# Fitting a minibinder to a HEAT repeat protein

The starting design is an 89-residue helical minibinder that rests its first, third and fourth helices against a HEAT repeat protein from Paenibacillaceae.

Target sequence: MSGTADLDFELKMCGKKVYVTYFELWDKPGFNDRPVREQMRQTGKDEGGIRMCIQAARRIAESGLQREALKVIANSPRVDPAARDKARVLLRS

Starting binder: MSEREKLKREVDELVREARAIAARAVEEGGISPESRERLIELSDRLDEKARGSSVQALKDFADEMKAYVEAGDAKSLLSMLDQFLGDDD

The binder covers a hydrophobic patch formed by target Phe9, Met13 and Met52. Around it lie charged target residues, including Asp6, Asp8, Asp46, Arg51 and Arg59. Every structure and verdict on binding here comes from computation, not measurement.

Each candidate mutates the parent, the best design so far. Mutations always refer to the binder.

## The acidic edge and the hydrophobic patch

Lys8 forms salt bridges with target Asp6 and Asp8 and touches Phe9, while Asp88 rests against target Arg78. Would dropping K8Y with D88F from the panel mean missing a better binder?

Prediction: No, binding declines sharply. Tyr8 hydrogen-bonds to target Asp6 but cannot replace the salt bridges, and Phe88 finds no steady partner. Lost charge pairing may be responsible, though neither mutation is tested alone.

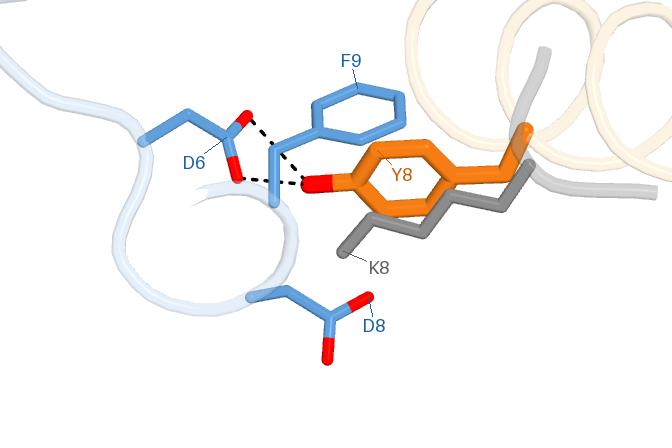
K8Y beside target Asp6, Asp8 and Phe9, with the old side chain gray, the new one orange and target residues blue. In every panel, a dashed line is a polar contact in that particular model; the discussion ignores those that don't recur across predictions.

Phe61 lies against target Met13. True or false: F61Y would boost affinity.

Prediction: False; affinity stays about level. Tyr61 keeps the same contact, so the added hydroxyl seems tolerated but unhelpful.

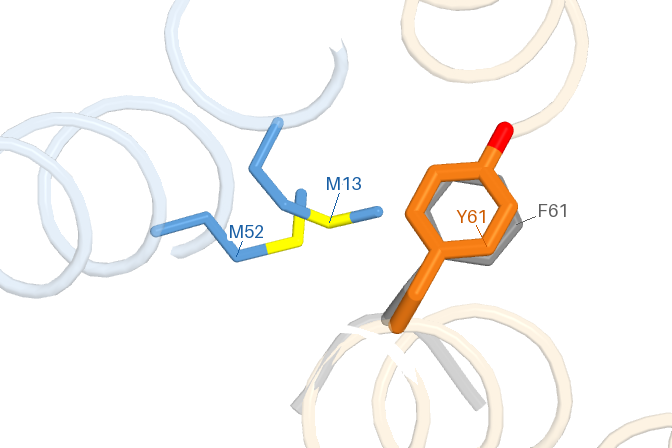
F61Y beside target Met13 and Met52.

## The second and third helices

Lys49, in the second helix, has no steady contact with the target. Does K49L improve binding?

Prediction: No, it is roughly neutral. Leu49 also stays out of the interface, which probably explains the indifference.

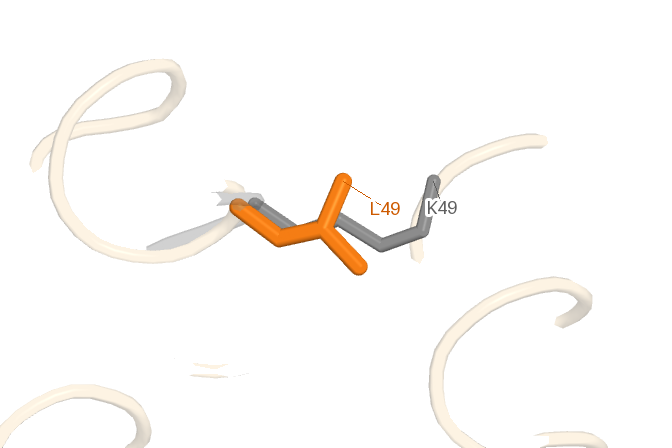
K49L, with no target residue close enough to draw.

Val55, in a loop, touches target Phe9, and nearby Ala57 touches target Phe9 and Glu10. In which direction do V55L and A57K together push binding?

Prediction: Steeply downward. The complex can no longer be modelled reliably, so its contacts are unknown. Larger side chains may crowd this close approach, but either mutation could be responsible.

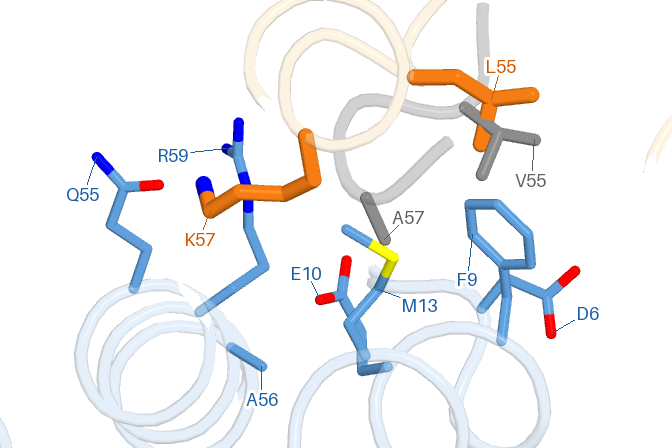
V55L and A57K near target Phe9, Glu10, Met13 and Arg59.

Glu64 sits against target Gly48 and Met52 and forms a salt bridge with Arg51. How would E64Q change engagement with the target?

Prediction: It strengthens engagement, and this candidate becomes the parent. Gln64 keeps the packing and hydrogen-bonds to target Arg51, while binder Tyr68 shifts its backbone hydrogen bond from target Gly48 to Gly49. A neutral amide may be easier to bury here, especially with acidic target Asp46 nearby.

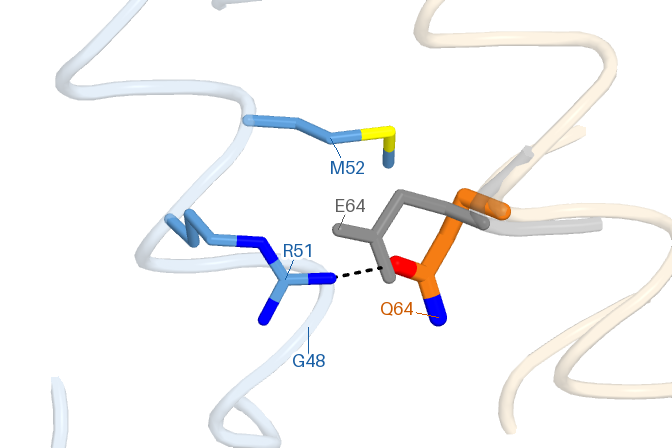
E64Q among target Gly48, Arg51 and Met52.

## The first and fourth helices

Arg4 forms a salt bridge with target Asp6. Would skipping R4A mean missing a better binder?

Prediction: No, it binds about the same. Ala4 only grazes target Ala5, suggesting that the salt bridge adds little in this parent.

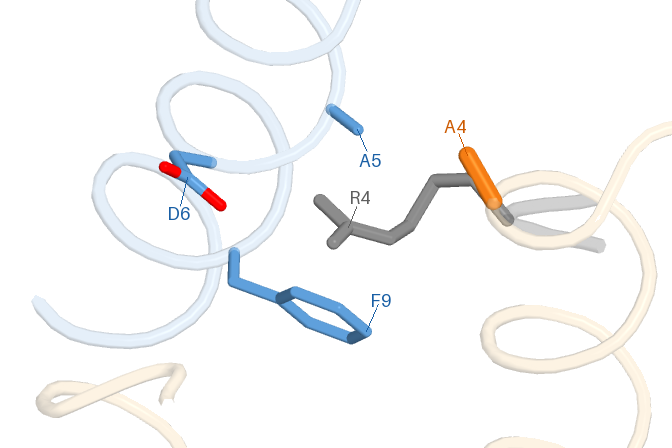
R4A near target Ala5, Asp6 and Phe9.

Lys8 still pairs with target Asp6 and Asp8, and Met80 touches target Met52. True or false: K8T with M80F would raise affinity.

Prediction: True, affinity goes up, and both mutations enter the parent. Thr8 merely brushes target Phe9, but Phe80 spans target Met13 and Met52. Binder Arg4 now reaches target Asp8 and Phe9, and binder Asp12 pairs with target Lys12. Fuller coverage of the methionines plausibly helps, though the gain belongs to the pair.

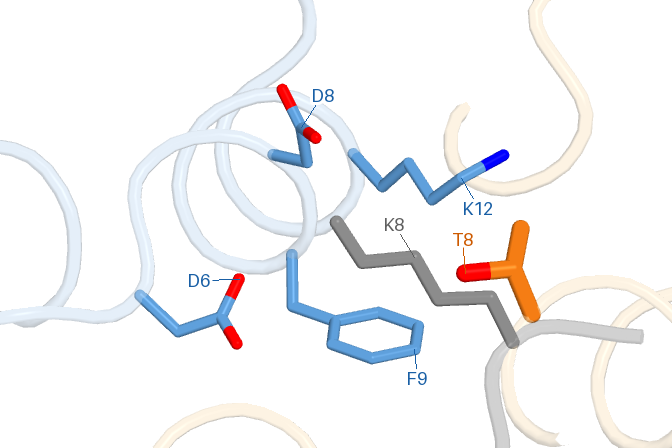
K8T near target Asp6, Asp8, Phe9 and Lys12.

Arg4 now bridges target Asp6 and Asp8. Gln83 hydrogen-bonds to target Lys45 and the backbone of Met13 and Cys14, and touches Gly15. Does R4I with Q83N improve binding?

Prediction: No, it makes binding worse. Ile4 touches only target Ala5. The shorter Asn83 keeps the backbone bonds but loses target Lys45 and Gly15. Either loss of polar contact could matter.

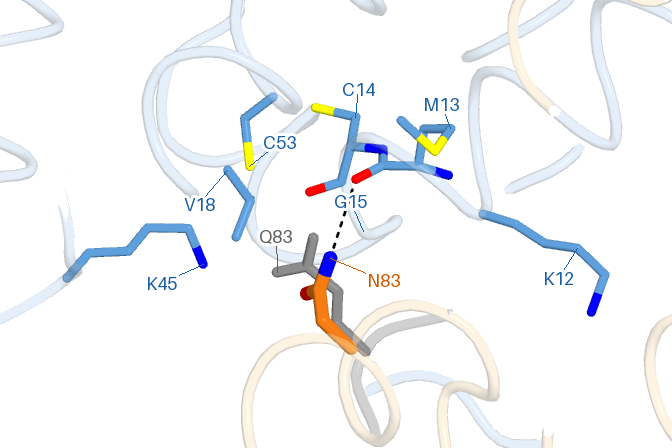
Q83N near target Met13, Cys14, Gly15 and Lys45.

## Around target Arg59 and the methionines

Asp60 forms a salt bridge with target Arg59. Which way does D60E push binding?

Prediction: Downward. Glu60 loses the bridge and only skims target Met13, Met52, Gln55 and Arg59. The charge is unchanged, so the extra methylene probably misplaces the carboxylate.

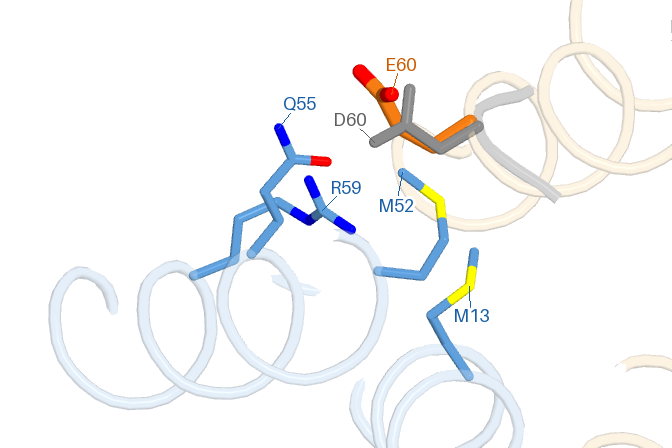
D60E among target Met13, Met52, Gln55 and Arg59.

Arg4 pairs with target Asp6 and Asp8, and Phe80 covers target Met13 and Met52. How would R4F with F80M change engagement?

Prediction: It weakens engagement greatly. Phe4 lies against target Ala5 and Asp8 without salt bridges, and Met80 reaches only target Met52. Weakening the edge and the center together may explain the size of the drop.

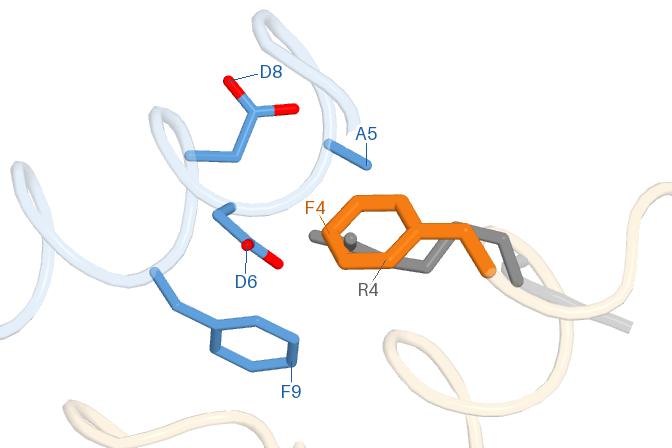
R4F near target Ala5, Asp6, Asp8 and Phe9.

With Arg4 at those same aspartates and Phe61 against target Met13, would passing over R4H with F61M mean missing a better binder?

Prediction: Yes, it binds better and becomes the parent. His4 hydrogen-bonds to target Asp6 and touches Asp8, while Met61 keeps the Met13 contact. Binder Asp89 gains hydrogen bonds to the backbone of target Lys16 and Lys17. Flexible methionine may settle more easily beside binder Phe80, but the two mutations cannot be credited separately.

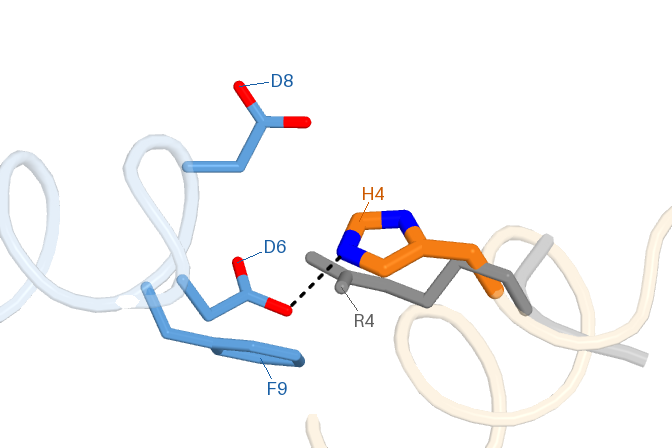
R4H beside target Asp6, Asp8 and Phe9.

## Around target Phe9 and the binder's tail

Ala57 nestles against target Phe9 and Glu10. True or false: A57L would increase affinity.

Prediction: False; affinity goes down. Leu57 additionally reaches target Met13 and Arg59, but binder Val55 loses target Phe9, and binder Gln64 loses target Gly48 and Met52. The extra bulk seems to shift the helix out of its seat.

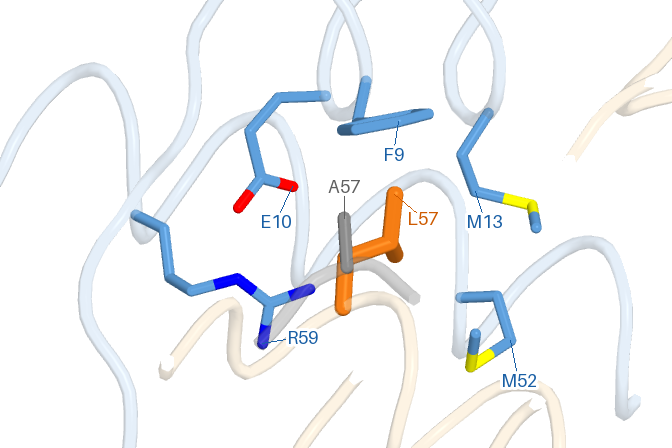
A57L among target Phe9, Glu10, Met13, Met52 and Arg59.

Phe84 touches target Phe9 and Lys12. Asp89 hydrogen-bonds to the backbone of target Lys16, Lys17 and Asp80, and touches Val79. Does F84L with D89L improve binding?

Prediction: No, it worsens binding. Leu84 contacts target Lys12 and Met13 but leaves Phe9, and Leu89 has no steady partner. The lost aromatic packing, the released tail or both could be the cause.

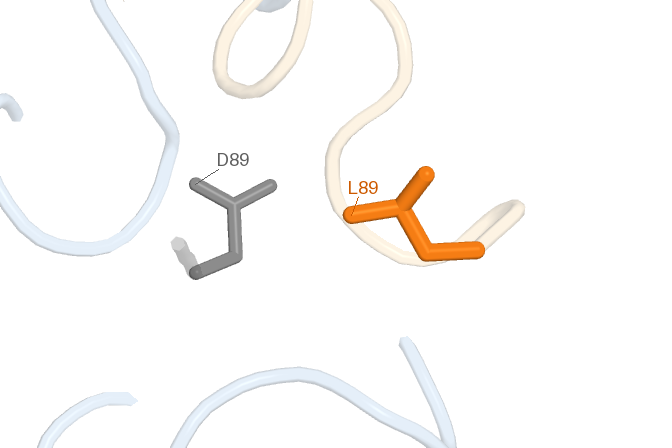
D89L, with the old binder laid onto the new pose and no target residue close enough to draw.

Thr8 lightly touches target Phe9 and Lys12, and Val11 rests against Phe9. In which direction do T8Y and V11G move binding?

Prediction: Downward. Tyr8 spreads over target Asp8, Phe9 and Lys12, but Gly11 loses contact and binder Met61 leaves target Met13. Glycine removes packing and tends to loosen helices, which may outweigh anything tyrosine adds.

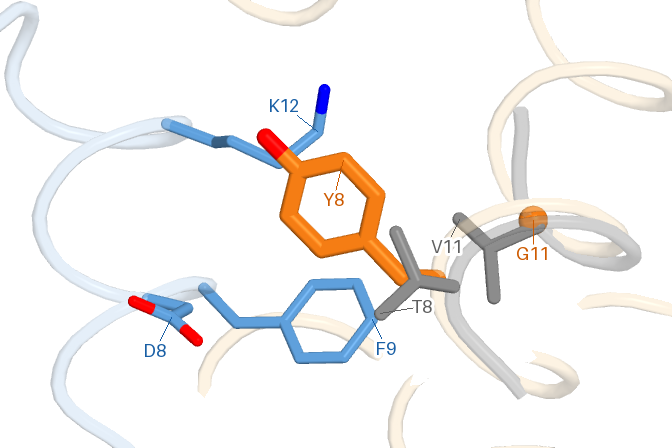
T8Y and V11G beside target Asp8, Phe9 and Lys12.

## Across the center to the rim

Tyr68 leans against target Asp46 and hydrogen-bonds to both it and the Gly49 backbone. How would Y68M change engagement?

Prediction: It weakens engagement severely. Met68 makes only glancing contact with those residues, and binder Asp89 lets go of target Lys16 and Lys17. This polar site apparently needs what methionine lacks, a hydrogen-bonding tip on a rigid ring.

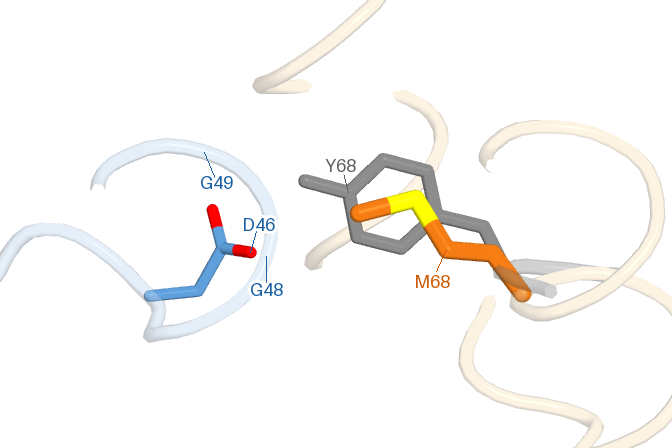
Y68M near target Asp46, Gly48 and Gly49.

Phe80 spans target Met13 and Met52. Would leaving out F80S mean missing a better binder?

Prediction: No, binding declines. Ser80 scarcely reaches target Met52, and the tail again releases target Lys16 and Lys17. Tested alone, this mutation supports the idea that the methionines need a large hydrophobic partner.

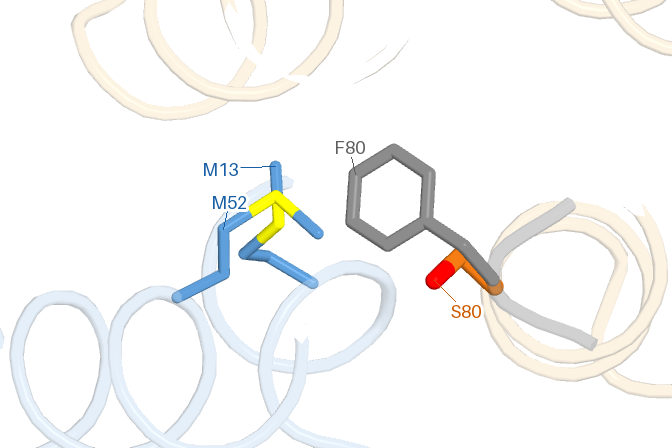
F80S beside target Met13 and Met52.

His4 hydrogen-bonds to target Asp6 and touches Asp8. True or false: H4F would boost affinity.

Prediction: False; affinity falls. Phe4 contacts target Ala5, Asp8 and Phe9, but the Asp6 bond disappears, as do the tail's bonds to target Lys16 and Lys17. Since alanine was tolerated in an earlier parent, nonpolar bulk at this acidic edge may matter more than the missing bond.

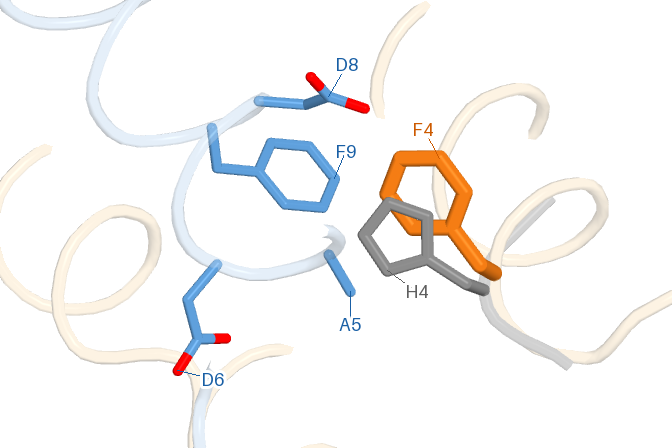
H4F near target Ala5, Asp6, Asp8 and Phe9.

Gln56 lies against target Arg59, and Asp89 holds the backbone of target Lys16, Lys17 and Asp80. Does Q56E with D89Y improve binding?

Prediction: No, binding gets worse. Glu56 touches target Arg59 without forming a salt bridge, and Tyr89 only brushes target Val79. The tail's lost hydrogen bonds are a plausible cause, though neither mutation is isolated.

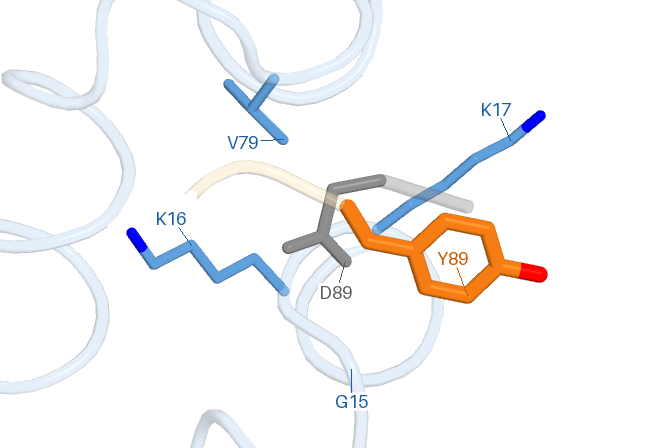
D89Y near target Gly15, Lys16, Lys17 and Val79.

## What this target wants

The best design carries R4H, K8T, F61M, E64Q and M80F. It has a confidently modelled interface and is predicted to bind far better than the start.

Final binder: MSEHEKLTREVDELVREARAIAARAVEEGGISPESRERLIELSDRLDEKARGSSVQALKDMADQMKAYVEAGDAKSLLSFLDQFLGDDD

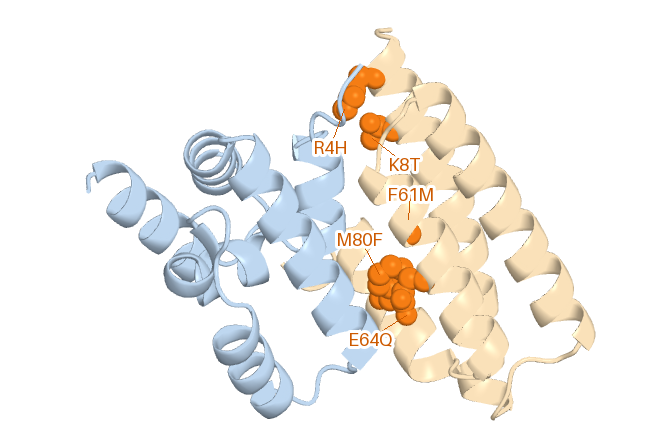
The whole final complex, with the target pale blue, the binder pale orange and side chains that differ from the start as orange spheres.

The predictions favor a hydrophobic center with a close fit. Binder Phe80 covers target Met13 and Met52, helped by Met61, while binder Leu7, Val11, Val55, Leu58 and Phe84 surround target Phe9. Position 57 does best kept small, as alanine.

Around that center, they favor polar side chains of the right reach: binder Tyr68 for target Asp46 and Gly49, neutral Gln64 for target Arg51, and short Asp60 for target Arg59. Binder His4, Thr8, Gln83 and Asp89 also belong to the favored design, although their support comes wholly or partly from paired mutations.

The predictions argue against enlarging binder position 57, lengthening 60, shrinking 80, or replacing Tyr68 with methionine. Large hydrophobic residues at binder position 4 and tyrosine at 8, both beside the target's aspartates, appear only in candidates predicted to bind worse.